The target is a putative zinc ribbon domain-containing protein.

Target sequence: MEIAHRCQSCGMPLGTGFYGSDEAEKDVSDYCRFCFQQGEFTNKDLTLEQMIQTSVDHMKKELHFSEEKAKELTQTTIPHLKRWKK

Starting antibody Fv, with heavy (HC) and light (LC) chains each numbered sequentially: VH: QITLKESGPTLVKPTQTLTLTCTFSGFSMIIDLVGISWIRQPPGKALEWLALIMYMGQKANNPSLKSRLTVTKDTSKNQVVLTMTNMDPVDTATYYCARVDDYATFDYWGQGTLVTVSS VL: DIQMTQSPSSLSTSVGDRVTITCRASQGISNKLAWYQQKPGKAPKLLIYEASKLQSGVASRFSGSGSGTDFTFTISSLQPEDVATYFCQQYNRLSFTFGQGTKLEIK

Predicted starting complex, target first:
Amino acid sequence: MEIAHRCQSCGMPLGTGFYGSDEAEKDVSDYCRFCFQQGEFTNKDLTLEQMIQTSVDHMKKELHFSEEKAKELTQTTIPHLKRWKK
Amino acid sequence: QITLKESGPTLVKPTQTLTLTCTFSGFSMIIDLVGISWIRQPPGKALEWLALIMYMGQKANNPSLKSRLTVTKDTSKNQVVLTMTNMDPVDTATYYCARVDDYATFDYWGQGTLVTVSS
Amino acid sequence: DIQMTQSPSSLSTSVGDRVTITCRASQGISNKLAWYQQKPGKAPKLLIYEASKLQSGVASRFSGSGSGTDFTFTISSLQPEDVATYFCQQYNRLSFTFGQGTKLEIK
Repeated sequence: MEIAHRCQSCGMPLGTGFYGSDEAEKDVSDYCRFCFQQGEFTNKDLTLEQMIQTSVDHMKKELHFSEEKAKELTQTTIPHLKRWKK
Repeated sequence: QITLKESGPTLVKPTQTLTLTCTFSGFSMIIDLVGISWIRQPPGKALEWLALIMYMGQKANNPSLKSRLTVTKDTSKNQVVLTMTNMDPVDTATYYCARVDDYATFDYWGQGTLVTVSS
Repeated sequence: DIQMTQSPSSLSTSVGDRVTITCRASQGISNKLAWYQQKPGKAPKLLIYEASKLQSGVASRFSGSGSGTDFTFTISSLQPEDVATYFCQQYNRLSFTFGQGTKLEIK
């Protein structure tokens, strides 16, 4: 998986089968289809804090990271994604 | 060698909740960046997609069944679990789990398990 | 939902014949189409993805073509082991949908 193919909302590495879509139903490679459909975010009220917490919870449960390590990794990556930088 | 296997009850009464477990080996959802999907096939009929869960926990359910379906994963056990509520005789089918690749196609399938819904 | 319609629903032909099965989507799906083979009592096997790309380990007599709404699956020279039901599947939208299948038999 190439690093340039991450969802700019949730950080998920992307294959071409999971690209989001614009208003014309064309593929958008910046976002995954779970985060972005038909030119809009699927959860437009999602906050950066909520996105970070979701990723922390995933890393703790699935990768067995301590909360401290999971927070360190997510806080250094997620705020820099396109959706959250502004 | 990549394998997937469905397990759970083969007979369920109407209104009961079905719980099926997909146990897989030969790959890792997290490392290989793949997901697991559930698909069913009523006897003699077409395949019907039910739900999927991807390596980061992203989920999608068939909208016609969405309130009835829950999919979860336990990556440490190499398992994905489907829960389907309020079973009805029309839900009698062979239930498959399959690996979802990065093209969103189902490249490896379990052997399937027949679930009969009958009183 | 995107409806997938296959034609024909069944086909009986001879070993060595060229087999053609079509699949039509109710709306455009680009090249996001797969073909599966399912033998009686067995799970489906992925043959073709992205309309025309052959899955690893699949015999070269199988091929696919098309884009948009109209797709074709071809077996260049039918073999006895190809007796099965063949399904198309779109994956352009997450409500993935399958064709109803084409049952292939040998005379």

All structures and binding outcomes described here are computed, not measured.

The first trial puts tryptophan in place of HC Met54 and tyrosine in place of HC Gly57, both in CDR-H2, and is predicted to bind worse than the starting baseline. Met54 rests against target Phe18 and Phe34, while Gly57 grazes target His58. The variant cannot be placed reliably; added bulk at either position may crowd the interface.

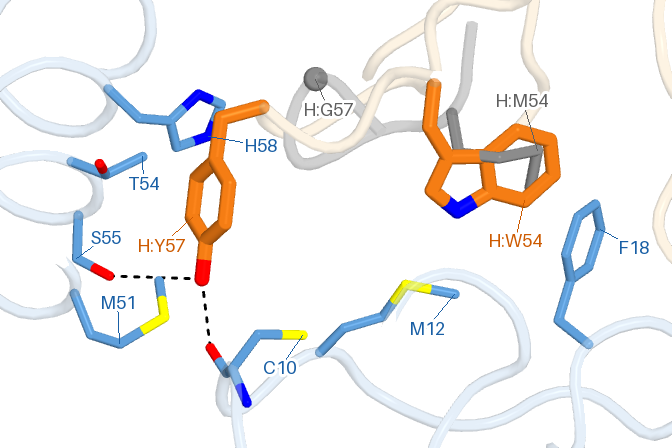
HC Trp54 and Tyr57 near target Met12, Phe18 and His58, with old side chains gray, new ones orange and target residues blue. The close-ups each come from a single predicted structure, whose polar contacts are dashed; the description keeps to bonds found in a majority of the models.

Serine in place of HC Lys59, in CDR-H2, is predicted to be tolerated, with no clear change. Both residues only brush target Phe34, suggesting that the long, charged side chain contributes little. The baseline keeps lysine.

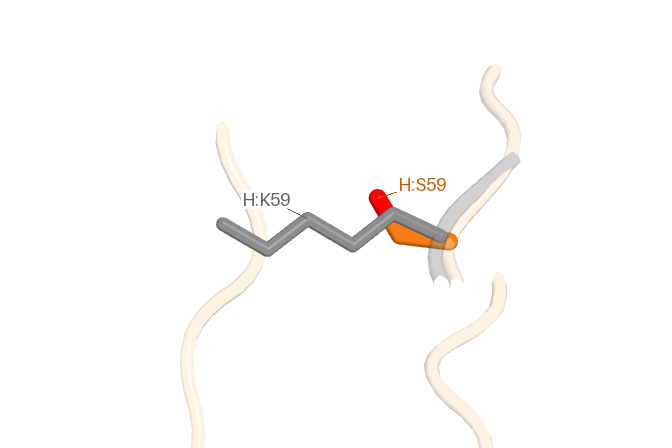
Serine in place of HC Lys59, with no target residue near enough to show.

With valine in place of HC Met54 and arginine in place of HC Met56, predicted affinity falls. In the baseline, these CDR-H2 methionines cover target Phe18, Phe34 and His58. The variant has no dependable model, but valine may be too short, or arginine's charge unwelcome. Both methionines stay.

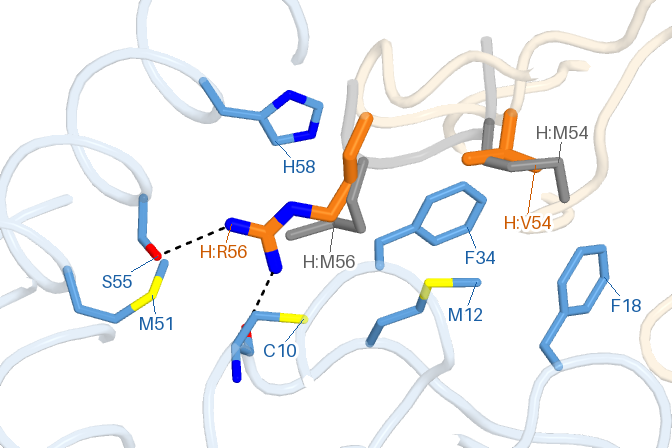
HC Val54 and Arg56 near target Phe18, Phe34 and His58.

Glutamate in place of HC Asp102 (CDR-H3), together with leucine in place of LC Asn92 (CDR-L3), outperforms the baseline in silico. Glu102 preserves a backbone-to-backbone hydrogen bond with target Gly17. Where Asn92 only skims target Arg33, Leu92 bonds to it through its backbone and lies against target Glu25. These contacts may outweigh a new approach between like charges, LC Lys32 and target Arg33, though neither mutation is tested alone. Both enter the baseline.

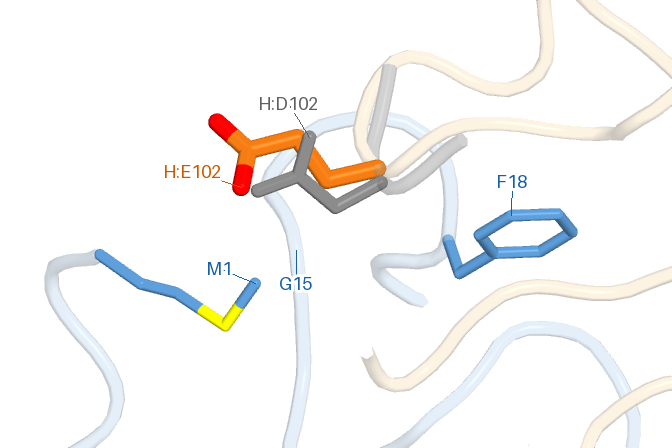
Glutamate in place of HC Asp102, near target Met1, Gly15 and Phe18.

Tyrosine in place of LC Leu94, in CDR-L3, brings a large predicted loss and is dropped. Leucine nestles against target Arg33 and Phe34, whereas the variant finds no convincing binding position. The space may be too tight for a rigid ring.

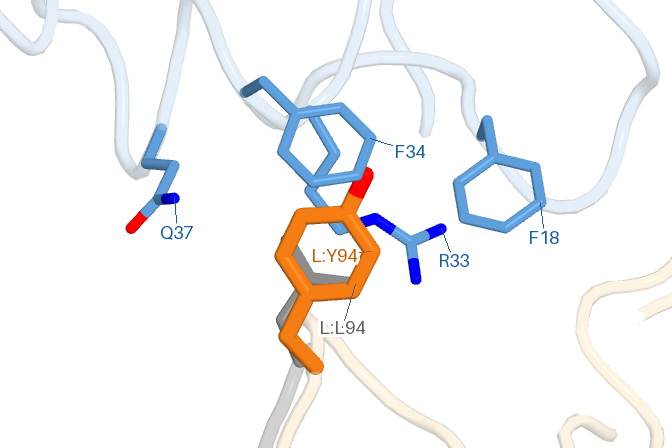
LC Tyr94 overlaid on the earlier pose, near target Phe18, Arg33 and Phe34.

Tyrosine in place of HC Met54 underperforms in silico. The ring retains contact with target Phe18 and Phe34 and reaches target Met12, but HC Gln58 loses its own contact with Met12. Flexible methionine probably fits this shared hydrophobic patch better, and it stays.

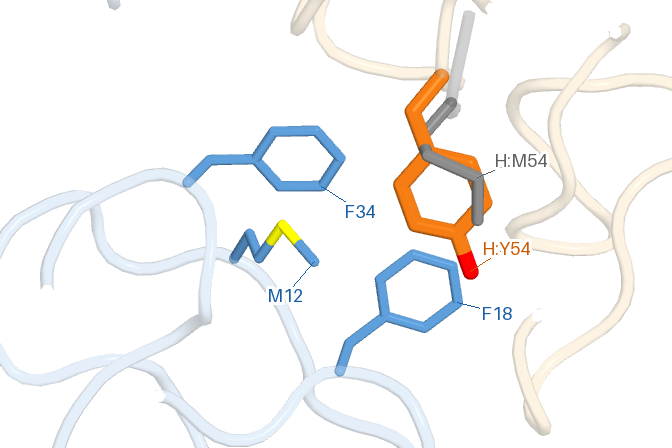
Tyrosine in place of HC Met54, near target Met12, Phe18 and Phe34.

Aspartate in place of HC Tyr55 and leucine in place of HC Gln58, both in CDR-H2, are together predicted to be severely damaging. In the baseline, Tyr55 lies against target Met12 and Pro13 and hydrogen-bonds with target Pro13 and His58, while Gln58 meets target Met12 and Phe34. No reliable complex emerges. A charge beside this nonpolar surface could be costly, but the two effects cannot be separated, and neither mutation is kept.

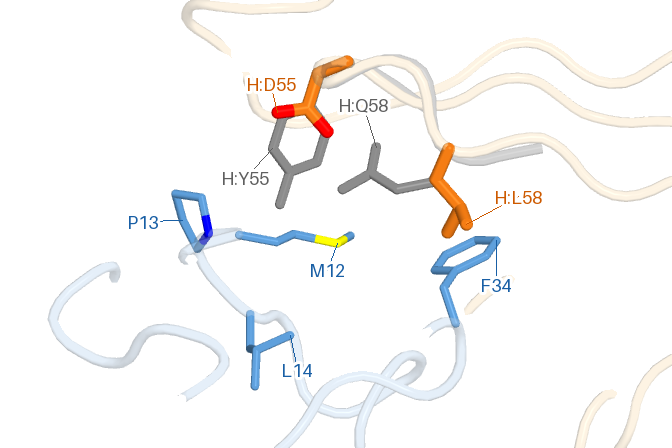
HC Asp55 and Leu58 overlaid on the earlier pose, near target Met12, Pro13 and Phe34.

Predicted affinity falls sharply with glutamate in place of HC Ala104 (CDR-H3) and tyrosine in place of LC Arg93 (CDR-L3). Alanine fits against target Gly17 and Phe18, and arginine forms a salt bridge with target Glu25. The variant's placement is uncertain, but burying an acid, removing the bridge or both could explain the loss. The baseline stands.

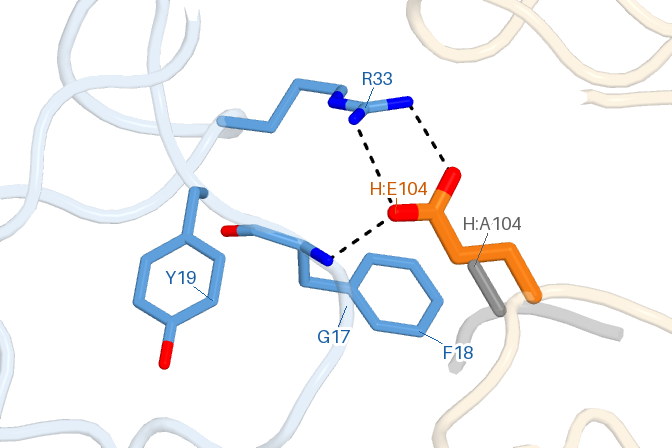
Glutamate in place of HC Ala104, near target Gly17, Phe18 and Arg33.

A trial of leucine in place of HC Tyr55 and phenylalanine in place of HC Asp101 (CDR-H3) is predicted to bind far worse and is set aside. Leucine cannot reproduce tyrosine's hydrogen bond to the target Pro13 backbone, and phenylalanine adds bulk where aspartate only grazes target Phe18. Without a trustworthy model, the cause remains open.

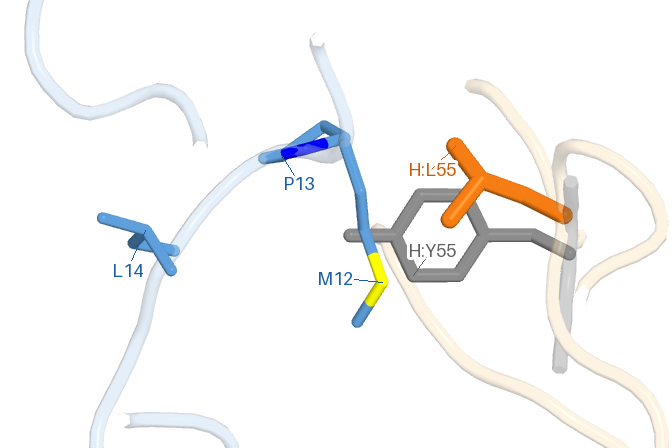
Leucine in place of HC Tyr55, near target Met12, Pro13 and Leu14.

Arginine in place of LC Tyr91, in CDR-L3, is predicted to be advantageous and joins the baseline. The backbone hydrogen bond to target Arg33 disappears, leaving only glancing contact with target Thr16, Gly17 and Arg33. Elsewhere, LC Gln27 gains a hydrogen bond to target Glu25. The local contacts do not explain the gain, which may be indirect.

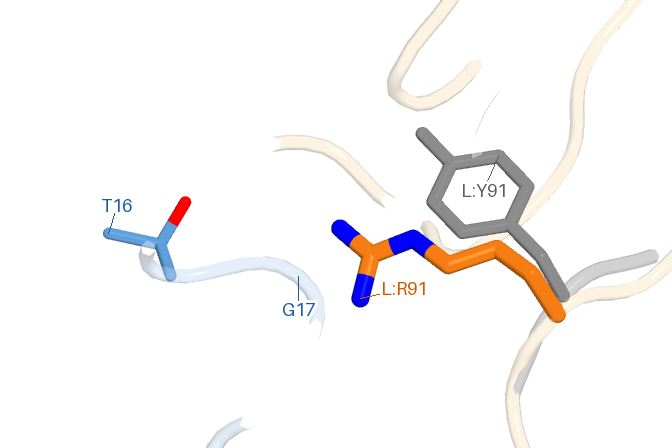
Arginine in place of LC Tyr91, near target Thr16 and Gly17.

Tyrosine in place of LC Arg93 with isoleucine in place of LC Phe96, both in CDR-L3, greatly underperforms in silico and is discarded. Arg93 pairs with target Glu25, while Phe96 hardly reaches target Phe18. The variant has no credible bound arrangement. A second large loss involving Tyr93 suggests that the salt bridge matters, although both trials include another mutation.

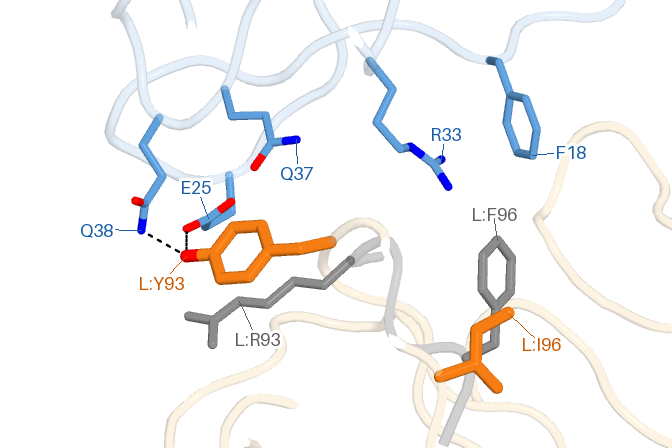
LC Tyr93 and Ile96 near target Phe18, Glu25 and Arg33.

Phenylalanine in place of HC Gln58 gives a predicted loss, so glutamine stays. The ring keeps contact with target Phe34 but trades target Met12 for Cys10 and Cys35. HC Tyr55 also loses its packing against target Pro13, and HC Lys73 its hydrogen bond to target His58, suggesting that the ring displaces its surroundings.

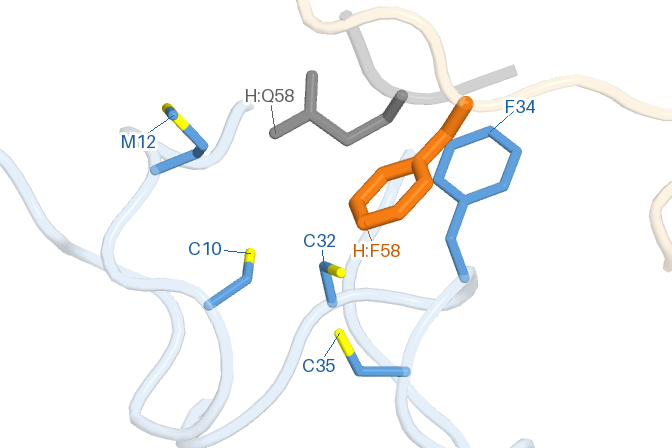
Phenylalanine in place of HC Gln58, near target Cys10, Met12, Phe34 and Cys35.

Alanine in place of HC Gly57 leaves predicted affinity about level. Either residue makes only marginal contact with target His58, so a methyl group seems to fit without adding much. The baseline retains glycine.

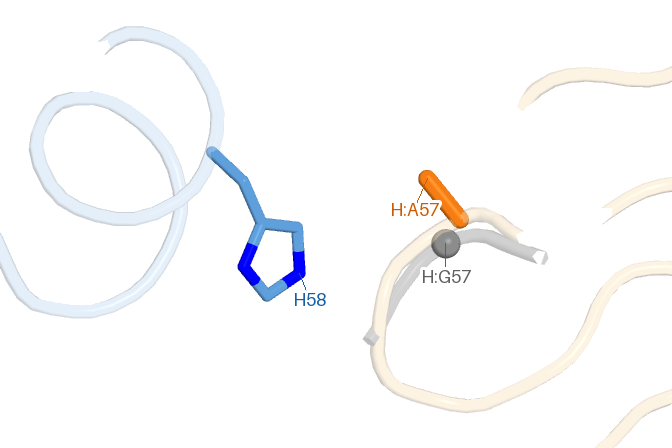
Alanine in place of HC Gly57, near target His58.

With glutamine in place of HC Tyr55 and asparagine in place of HC Asp101, predicted affinity rises, and both are carried forward. Gln55 gives up tyrosine's contacts with target Met12 and Pro13 and makes a backbone hydrogen bond to target His58. Asn101, like aspartate, only skims target Phe18. Removing a charge near that ring may help, but the contacts do not clearly explain the gain or single out either mutation.

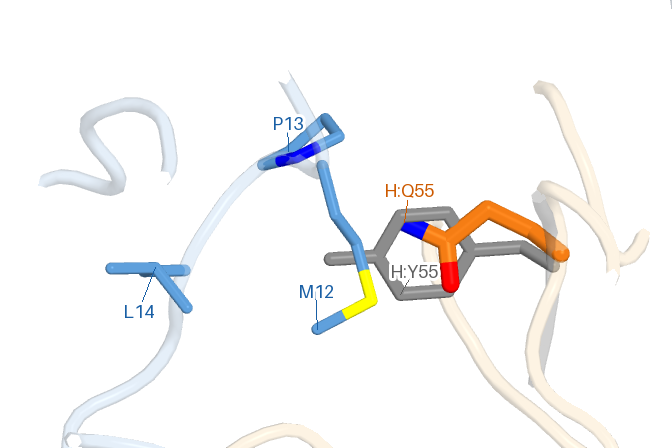
Glutamine in place of HC Tyr55, near target Met12, Pro13 and Leu14.

Phenylalanine in place of HC Leu33 (CDR-H1) and arginine in place of HC Tyr103 (CDR-H3) are predicted to be neutral together, leaving the baseline unchanged. Phe33 keeps contact with target Pro13 and adds target Met1 and Ile3, while position 103 remains peripheral. HC Glu102 gains contact with target Gly15, but HC Ile30 parts from target Leu63, so the changes may cancel.

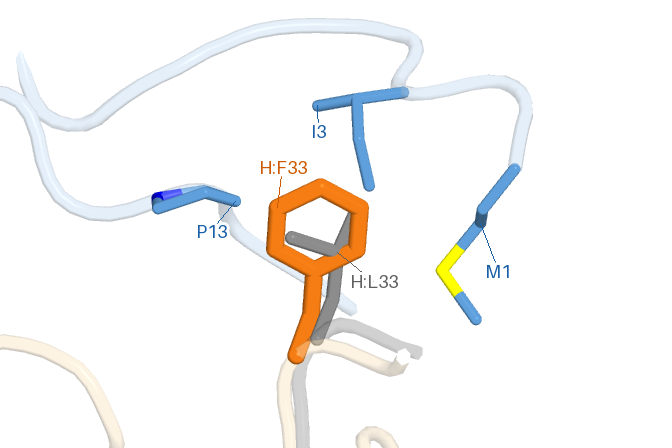
Phenylalanine in place of HC Leu33, near target Met1, Ile3 and Pro13.

The best design carries HC Gln55, Asn101 and Glu102 with LC Arg91 and Leu92, and is predicted to bind far better than the start.

Final sequence: VH: QITLKESGPTLVKPTQTLTLTCTFSGFSMIIDLVGISWIRQPPGKALEWLALIMQMGQKANNPSLKSRLTVTKDTSKNQVVLTMTNMDPVDTATYYCARVNEYATFDYWGQGTLVTVSS VL: DIQMTQSPSSLSTSVGDRVTITCRASQGISNKLAWYQQKPGKAPKLLIYEASKLQSGVASRFSGSGSGTDFTFTISSLQPEDVATYFCQQRLRLSFTFGQGTKLEIK

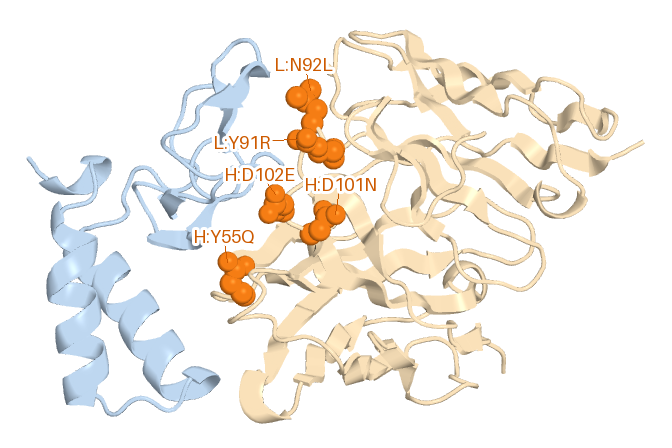
The final complex, with the target pale blue, the binder pale orange and side chains that differ from the start as orange spheres.

The predictions favor moderately sized nonpolar side chains over target Met12, Phe18 and Phe34: HC Leu52, Met54, Met56, Val100 and Ala104, plus LC Leu94, with HC Gln58 alongside. Around this patch, positive side chains meet acids: LC Arg93 with target Glu25, LC Lys32 with target Asp27, and HC framework Lys73 with target Glu62. Backbone hydrogen bonds from HC Gln55, HC Glu102 and LC Leu92 complete the modelled interface. Arginine is favored at LC 91, as are neutral amides at HC 55 and 101 when introduced together.

The predictions argue against the aromatic replacements tried at HC 54, HC 58 and LC 94, even where a ring reaches more of the target. Less certainly, because the mutations come in pairs, they also disfavor adding charge at HC 55, 56 or 104 and giving up LC Arg93.